# A nanobody against a Flavobacterium nucleotidyl transferase domain

The surface covered by this nanobody lies on a polymerase nucleotidyl transferase domain-containing protein from Flavobacterium. It centres on a largely hydrophobic strand and its neighbouring helices, with acidic and basic side chains around them. Every structure and binding outcome here comes from computation, with no measurement behind it.

Target: MEVNIINEIKTIAERYCDHSFFVFGSYITNGKTYGDIDILIIYKTIDHIEQIRRDFQKINSYEIFHLMFLSYEEEEEIKFIKKVEAVDISGNWQL

Starting nanobody: QVQLQESGGGLVQAGGSLRLSCAASGNISADDYIGWYRQAPGKEREFVAAIFPRGRTAYADSVKGRFTISRDNAKNTVYLQMNSLKPEDTAVYYCASGVKRYWGQGTQVTVSS

Computed backbone of the complex, before any changes:
Amino acid sequence: MEVNIINEIKTIAERYCDHSFFVFGSYITNGKTYGDIDILIIYKTIDHIEQIRRDFQKINSYEIFHLMFLSYEEEEEIKFIKKVEAVDISGNWQL
Amino acid sequence: QVQLQESGGGLVQAGGSLRLSCAASGNISADDYIGWYRQAPGKEREFVAAIFPRGRTAYADSVKGRFTISRDNAKNTVYLQMNSLKPEDTAVYYCASGVKRYWGQGTQVTVSS
Repeated sequence: MEVNIINEIKTIAERYCDHSFFVFGSYITNGKTYGDIDILIIYKTIDHIEQIRRDFQKINSYEIFHLMFLSYEEEEEIKFIKKVEAVDISGNWQL
Repeated sequence: QVQLQESGGGLVQAGGSLRLSCAASGNISADDYIGWYRQAPGKEREFVAAIFPRGRTAYADSVKGRFTISRDNAKNTVYLQMNSLKPEDTAVYYCASGVKRYWGQGTQVTVSS
């Protein structure tokens, strides 16, 4: 993964400190990717979701982002982070 | 913005099978999941299975290997195939979607011994 793309994602994540941003999928497992980056966002405020989508659309990159949103309650029920071994890139997740 | 309608519940003997359907109307966001939850009398609602837009699935441990979630995008419908049913599976089954977590009305599944 290019350092610039990770920094772009972290910059977006800093705007939403009560949300947690993770990367998962083949991008994590294979290192270099096929152009698709899976991002999991654990959100606290539903009102921010559309703004987050717009922020990712503004990244000047050939990468395709696939955003997935779960509330904290949904993550507690589904436990998706563990199932896909998602990597916290925001530093906001409380274990 | 999304309307969900469950069907396919009923009474079945233990060891039997049922297939639940969740028909969605409206546009489901490309980043939304559709899932099944269930609630038995006197118990909290619990997660059963989910299918995510790119086909990744998740299952509760209690149903893994017996239940299969699938999606027919042409029909905008999600299915829950329930095999090897046990009396413990008796519950009202709800489908739910995405970010606001819209809920259907629920469909009763009753598994008799």

Numbering is sequential along each chain, not by an antibody scheme. Each step makes one mutation in the nanobody and is compared with the working design, the best so far.

## 1. R54L

With R54L in CDR2, predicted binding is much weaker. The arginine forms salt bridges with target D36 and D38 and lies against H66. Leucine cannot pair with acids, but the variant has no reliable pose, so the cause is unresolved and the charge is not shown to be essential.

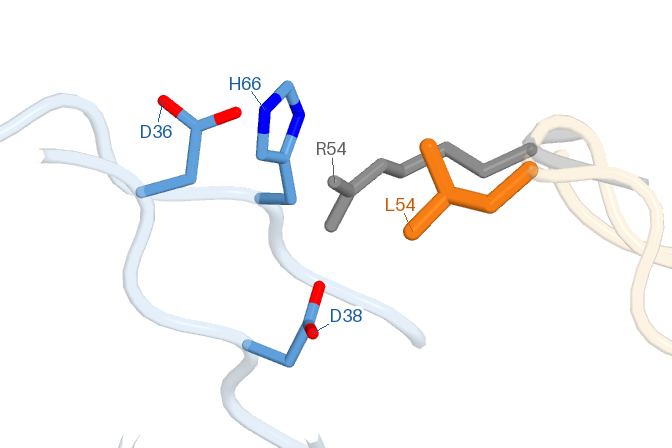
R54L overlaid on the earlier pose near target D36, D38 and H66, with the old side chain gray, the new one orange and target residues blue. Dashes in these pictures mark polar contacts in a single prediction; the text counts only contacts that most of the models share.

## 2. Y33F

The CDR1 mutation Y33F makes the nanobody far less likely to bind, by the model. Tyrosine rests on target L70, E74 and I78 and hydrogen-bonds to E74. Phenylalanine lacks only the hydroxyl, yet no dependable pose emerges, which suggests that this bond matters.

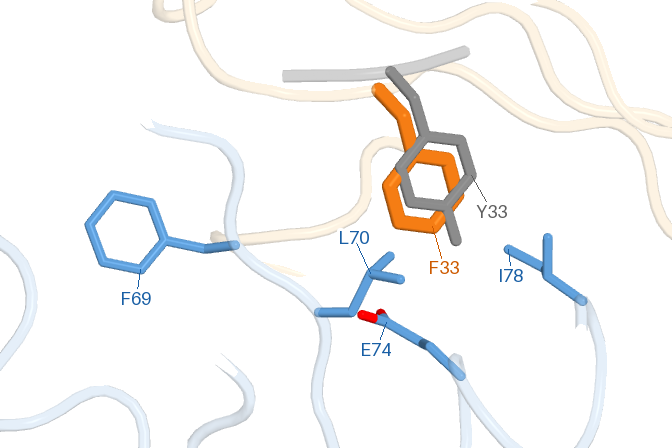
Y33F with target F69, L70, E74 and I78.

## 3. K100Y

K100Y, in CDR3, scores far below the working design. The lysine only grazes target I46, and the model cannot place the variant with confidence. So slight a contact does not explain the loss.

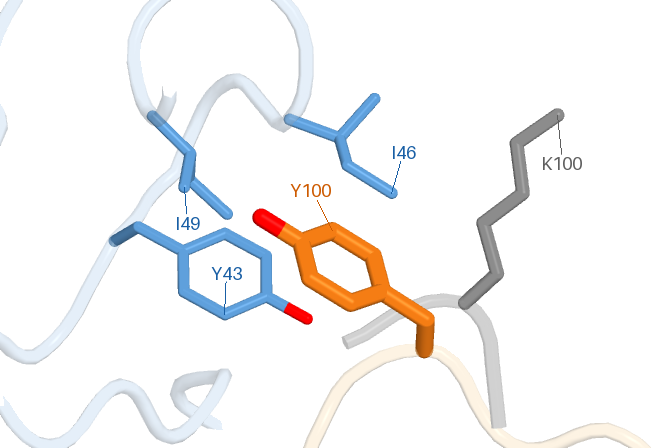
K100Y overlaid on the earlier pose beside target Y43, I46 and I49.

## 4. R56I

The modelled interface improves with R56I in CDR2. Arginine lies against target F24, F80 and V84, and isoleucine keeps the latter two. An uncharged side chain probably suits this nonpolar patch, enough to offset losses elsewhere: nanobody S29, D31 and R54 give up contacts with R53, F69 and D36, respectively. R56I is carried forward.

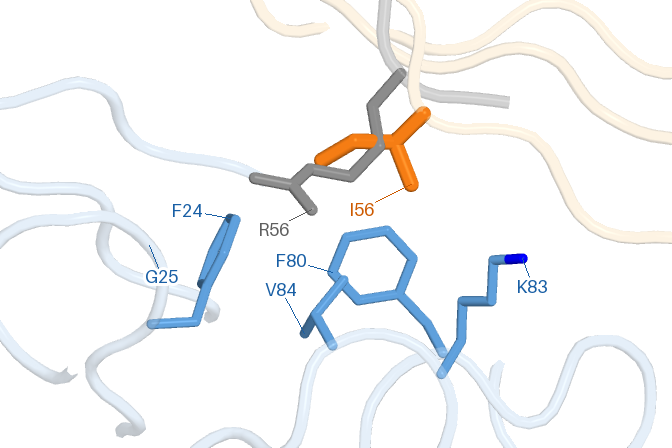
R56I among target F24, G25, F80, K83 and V84.

## 5. R101K

R101K in CDR3 leaves predicted binding about the same. Arginine forms salt bridges with target E74 and E77, while lysine retains only E74, and nanobody Y37 loses its hydrogen bond to E77. Either positive side chain seems adequate. Arginine stays.

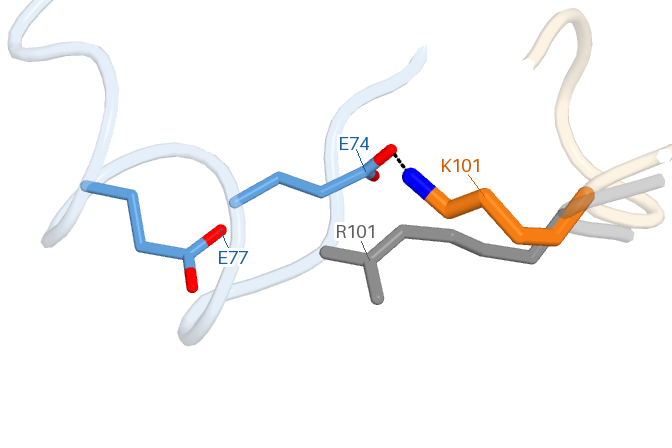
R101K beside target E74 and E77.

## 6. Y33R

The Y33R variant is predicted to bind worse. Arginine keeps the contact with target L70, forms a salt bridge with E74 and hydrogen-bonds to the F69 backbone, but loses tyrosine's packing against E74 and I78. The new polar bonds apparently cannot replace the ring's fit.

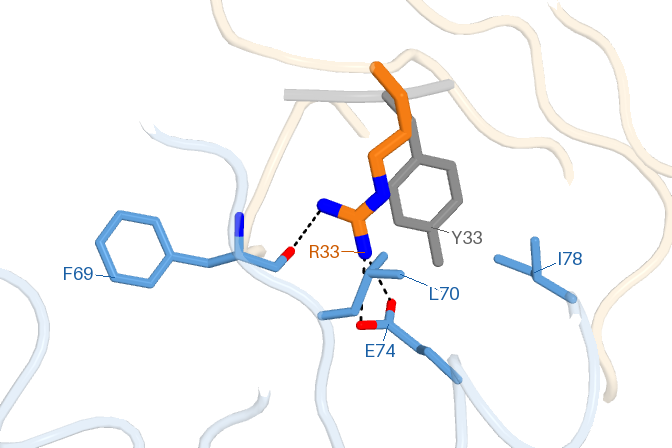
Y33R with target F69, L70, E74 and I78.

## 7. F52I

With F52I in CDR2, the modelled interface deteriorates sharply. Phenylalanine spans target M68, I78 and F80, whereas isoleucine trades I78 for F24. Nanobody T57 loses its backbone hydrogen bond to K83, and new CDR1 contacts do not compensate. Hydrophobicity alone appears insufficient here.

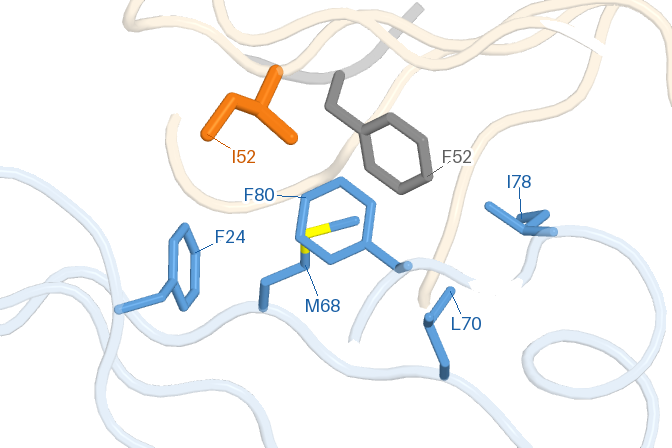
F52I among target F24, M68, L70, I78 and F80.

## 8. S29K

S29K, in CDR1, scores level with the working design. Serine only brushes target R53. Lysine lies against it but brings two positive charges together, and the effects may cancel. Serine is retained.

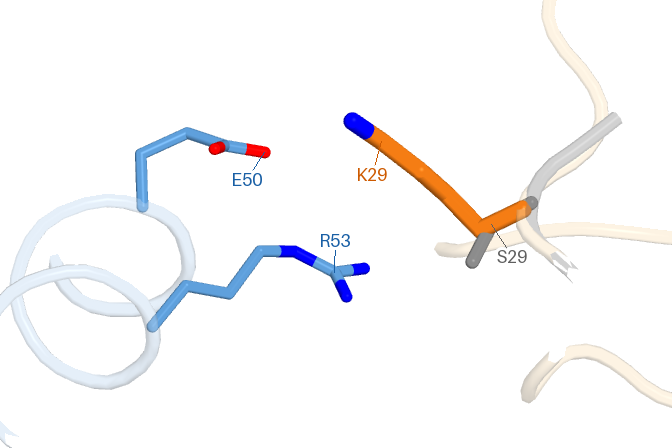
S29K near target E50 and R53.

## 9. F52H

Predicted binding is much weaker with F52H. Histidine keeps target M68 but loses I78 and F80. The pose shifts, separating nanobody T57 from K83 and R101 from E74. Together with the isoleucine result, this suggests a need for a large nonpolar ring.

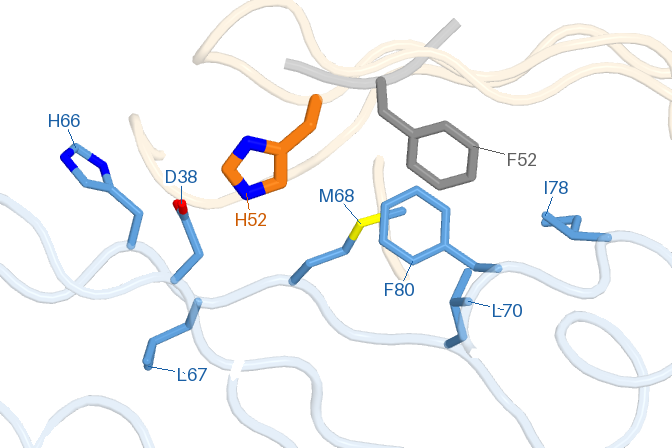
F52H with target D38, H66, L67, M68, L70, I78 and F80.

## 10. A58V

A58V in CDR2 makes the nanobody more likely to bind, by the model. Alanine scarcely reaches target I78, while valine rests on both I78 and K83, plausibly filling spare room. Nanobody R101 also gains a salt bridge with E73. A58V joins the working design.

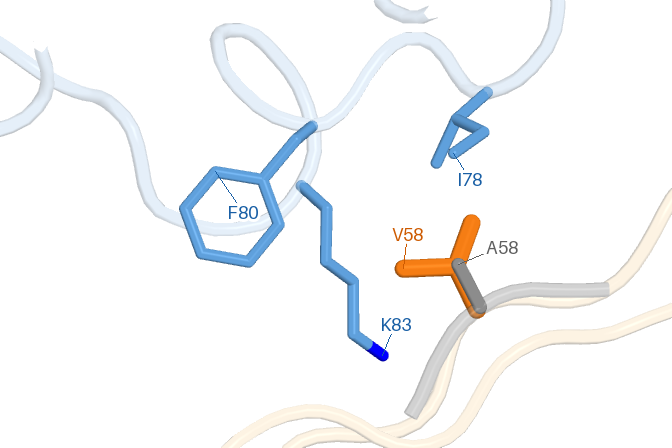
A58V beside target I78, F80 and K83.

## 11. D32S

The CDR1 variant D32S is predicted to bind better. Aspartate has no stable target contact, but serine hydrogen-bonds to the backbone of F69. Neighbouring D31 now packs against F69 and bonds to it backbone to backbone, although nanobody V99 leaves I46. The small, neutral side chain seems to let CDR1 settle against the strand. D32S is kept.

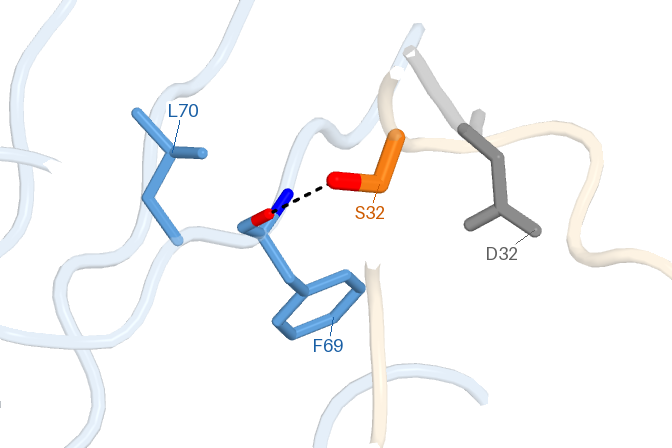
D32S beside target F69 and L70.

## 12. V99I

The modelled interface holds steady with V99I in CDR3. Both side chains lie against target I49 and F69, and the extra carbon finds no new partner. Valine remains.

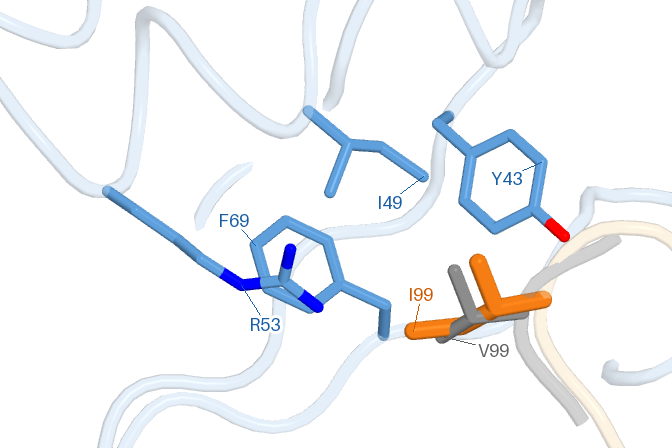
V99I among target Y43, I49, R53 and F69.

## 13. Y33H

Y33H scores below the working design. Histidine preserves the hydrogen bond to target E74 and the contact with L70, but no longer packs against E74 or I78. Nanobody D31 and S32 lose their bonds to the F69 backbone, though V99 gains contacts with Y43 and I46. Position 33 appears to need both tyrosine's reach and its hydrogen bond.

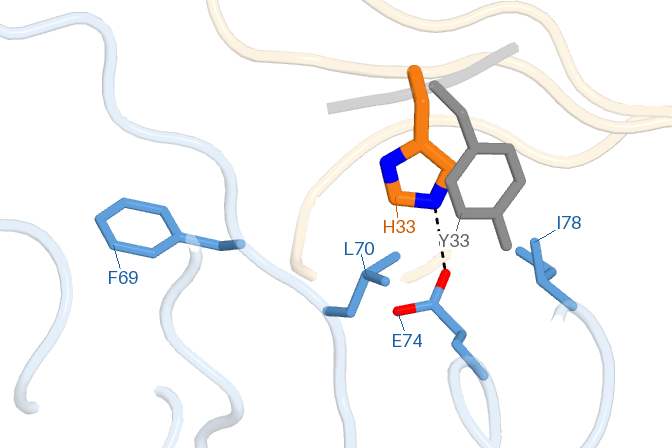
Y33H with target F69, L70, E74 and I78.

## 14. R54T

R54T leaves the nanobody about as likely to bind, by the model. Threonine gives up the salt bridge with target D38 and the packing on H66, only skimming D38 and M68, while nanobody I56 gains K83. The charge thus looks dispensable in this design, although arginine stays. Leucine was tried in a different background, and its poor result remains unexplained.

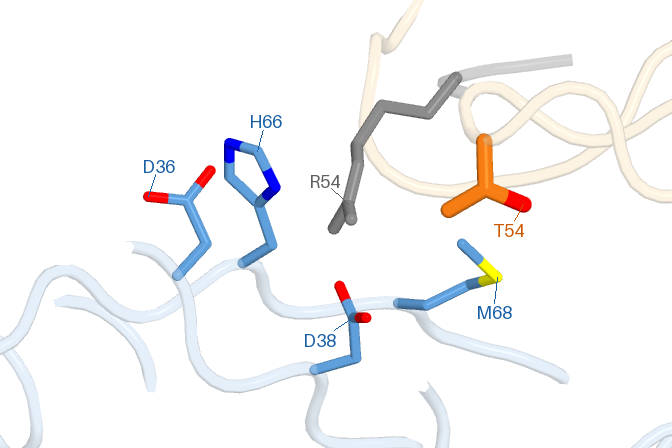
R54T near target D36, D38, H66 and M68.

## 15. G98S

With G98S in CDR3, predicted binding is essentially unchanged. Glycine lightly touches target E74, and serine adds only a glancing contact with F69. New salt bridges, from nanobody R45 to E73 and E77 and from R54 to D36, may balance the loss of the CDR1 bonds to the F69 backbone. Glycine is retained.

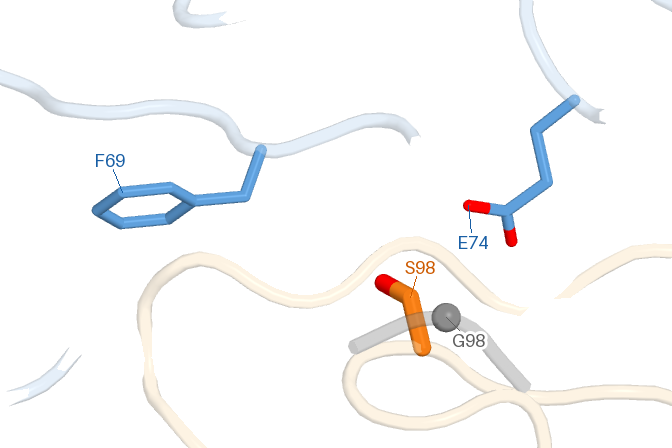
G98S beside target F69 and E74.

## 16. R54Y

The R54Y variant is predicted to bind about equally well. Tyrosine loses the salt bridge with target D38, keeps H66 and adds M68. Nanobody I56 gains F24 and M68, and V58 gains F80. The extra packing brings no net benefit, so arginine remains.

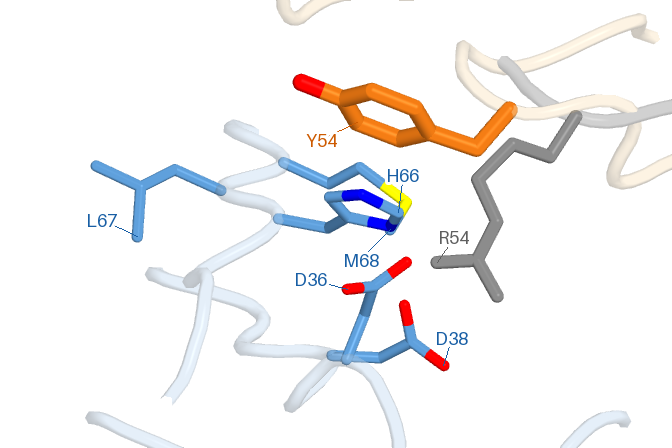
R54Y with target D36, D38, H66, L67 and M68.

## What the target wants from a binder

The best design comes from step 11 and carries R56I, A58V and D32S. It scores far above the start, with a moderately confident predicted interface.

Final nanobody: QVQLQESGGGLVQAGGSLRLSCAASGNISADSYIGWYRQAPGKEREFVAAIFPRGITVYADSVKGRFTISRDNAKNTVYLQMNSLKPEDTAVYYCASGVKRYWGQGTQVTVSS

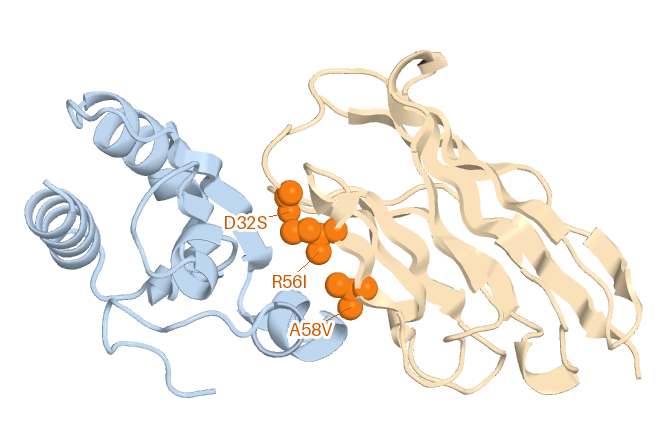
The final complex, with the target pale blue, the nanobody pale orange and the side chains that differ from the start as orange spheres.

The predictions favor two aromatic anchors on the nanobody. Y33 covers target L70 and I78 while hydrogen-bonding to E74, and F52 fills the hydrophobic patch of M68, L70, I78 and F80. Around them, the model prefers branched nonpolar residues at 56 and 58, facing F80, I78 and K83, and a small hydrogen-bonding residue at 32, against the F69 backbone.

The periphery is more permissive. Valine or isoleucine serves at nanobody position 99, and arginine or lysine at 101, opposite the target's glutamates. Position 54 accepts arginine, threonine or tyrosine in the final design, though leucine fares badly in the starting one.

The predictions argue against removing the hydroxyl or the six-membered ring of Y33, making F52 smaller or more polar, and putting tyrosine at position 100.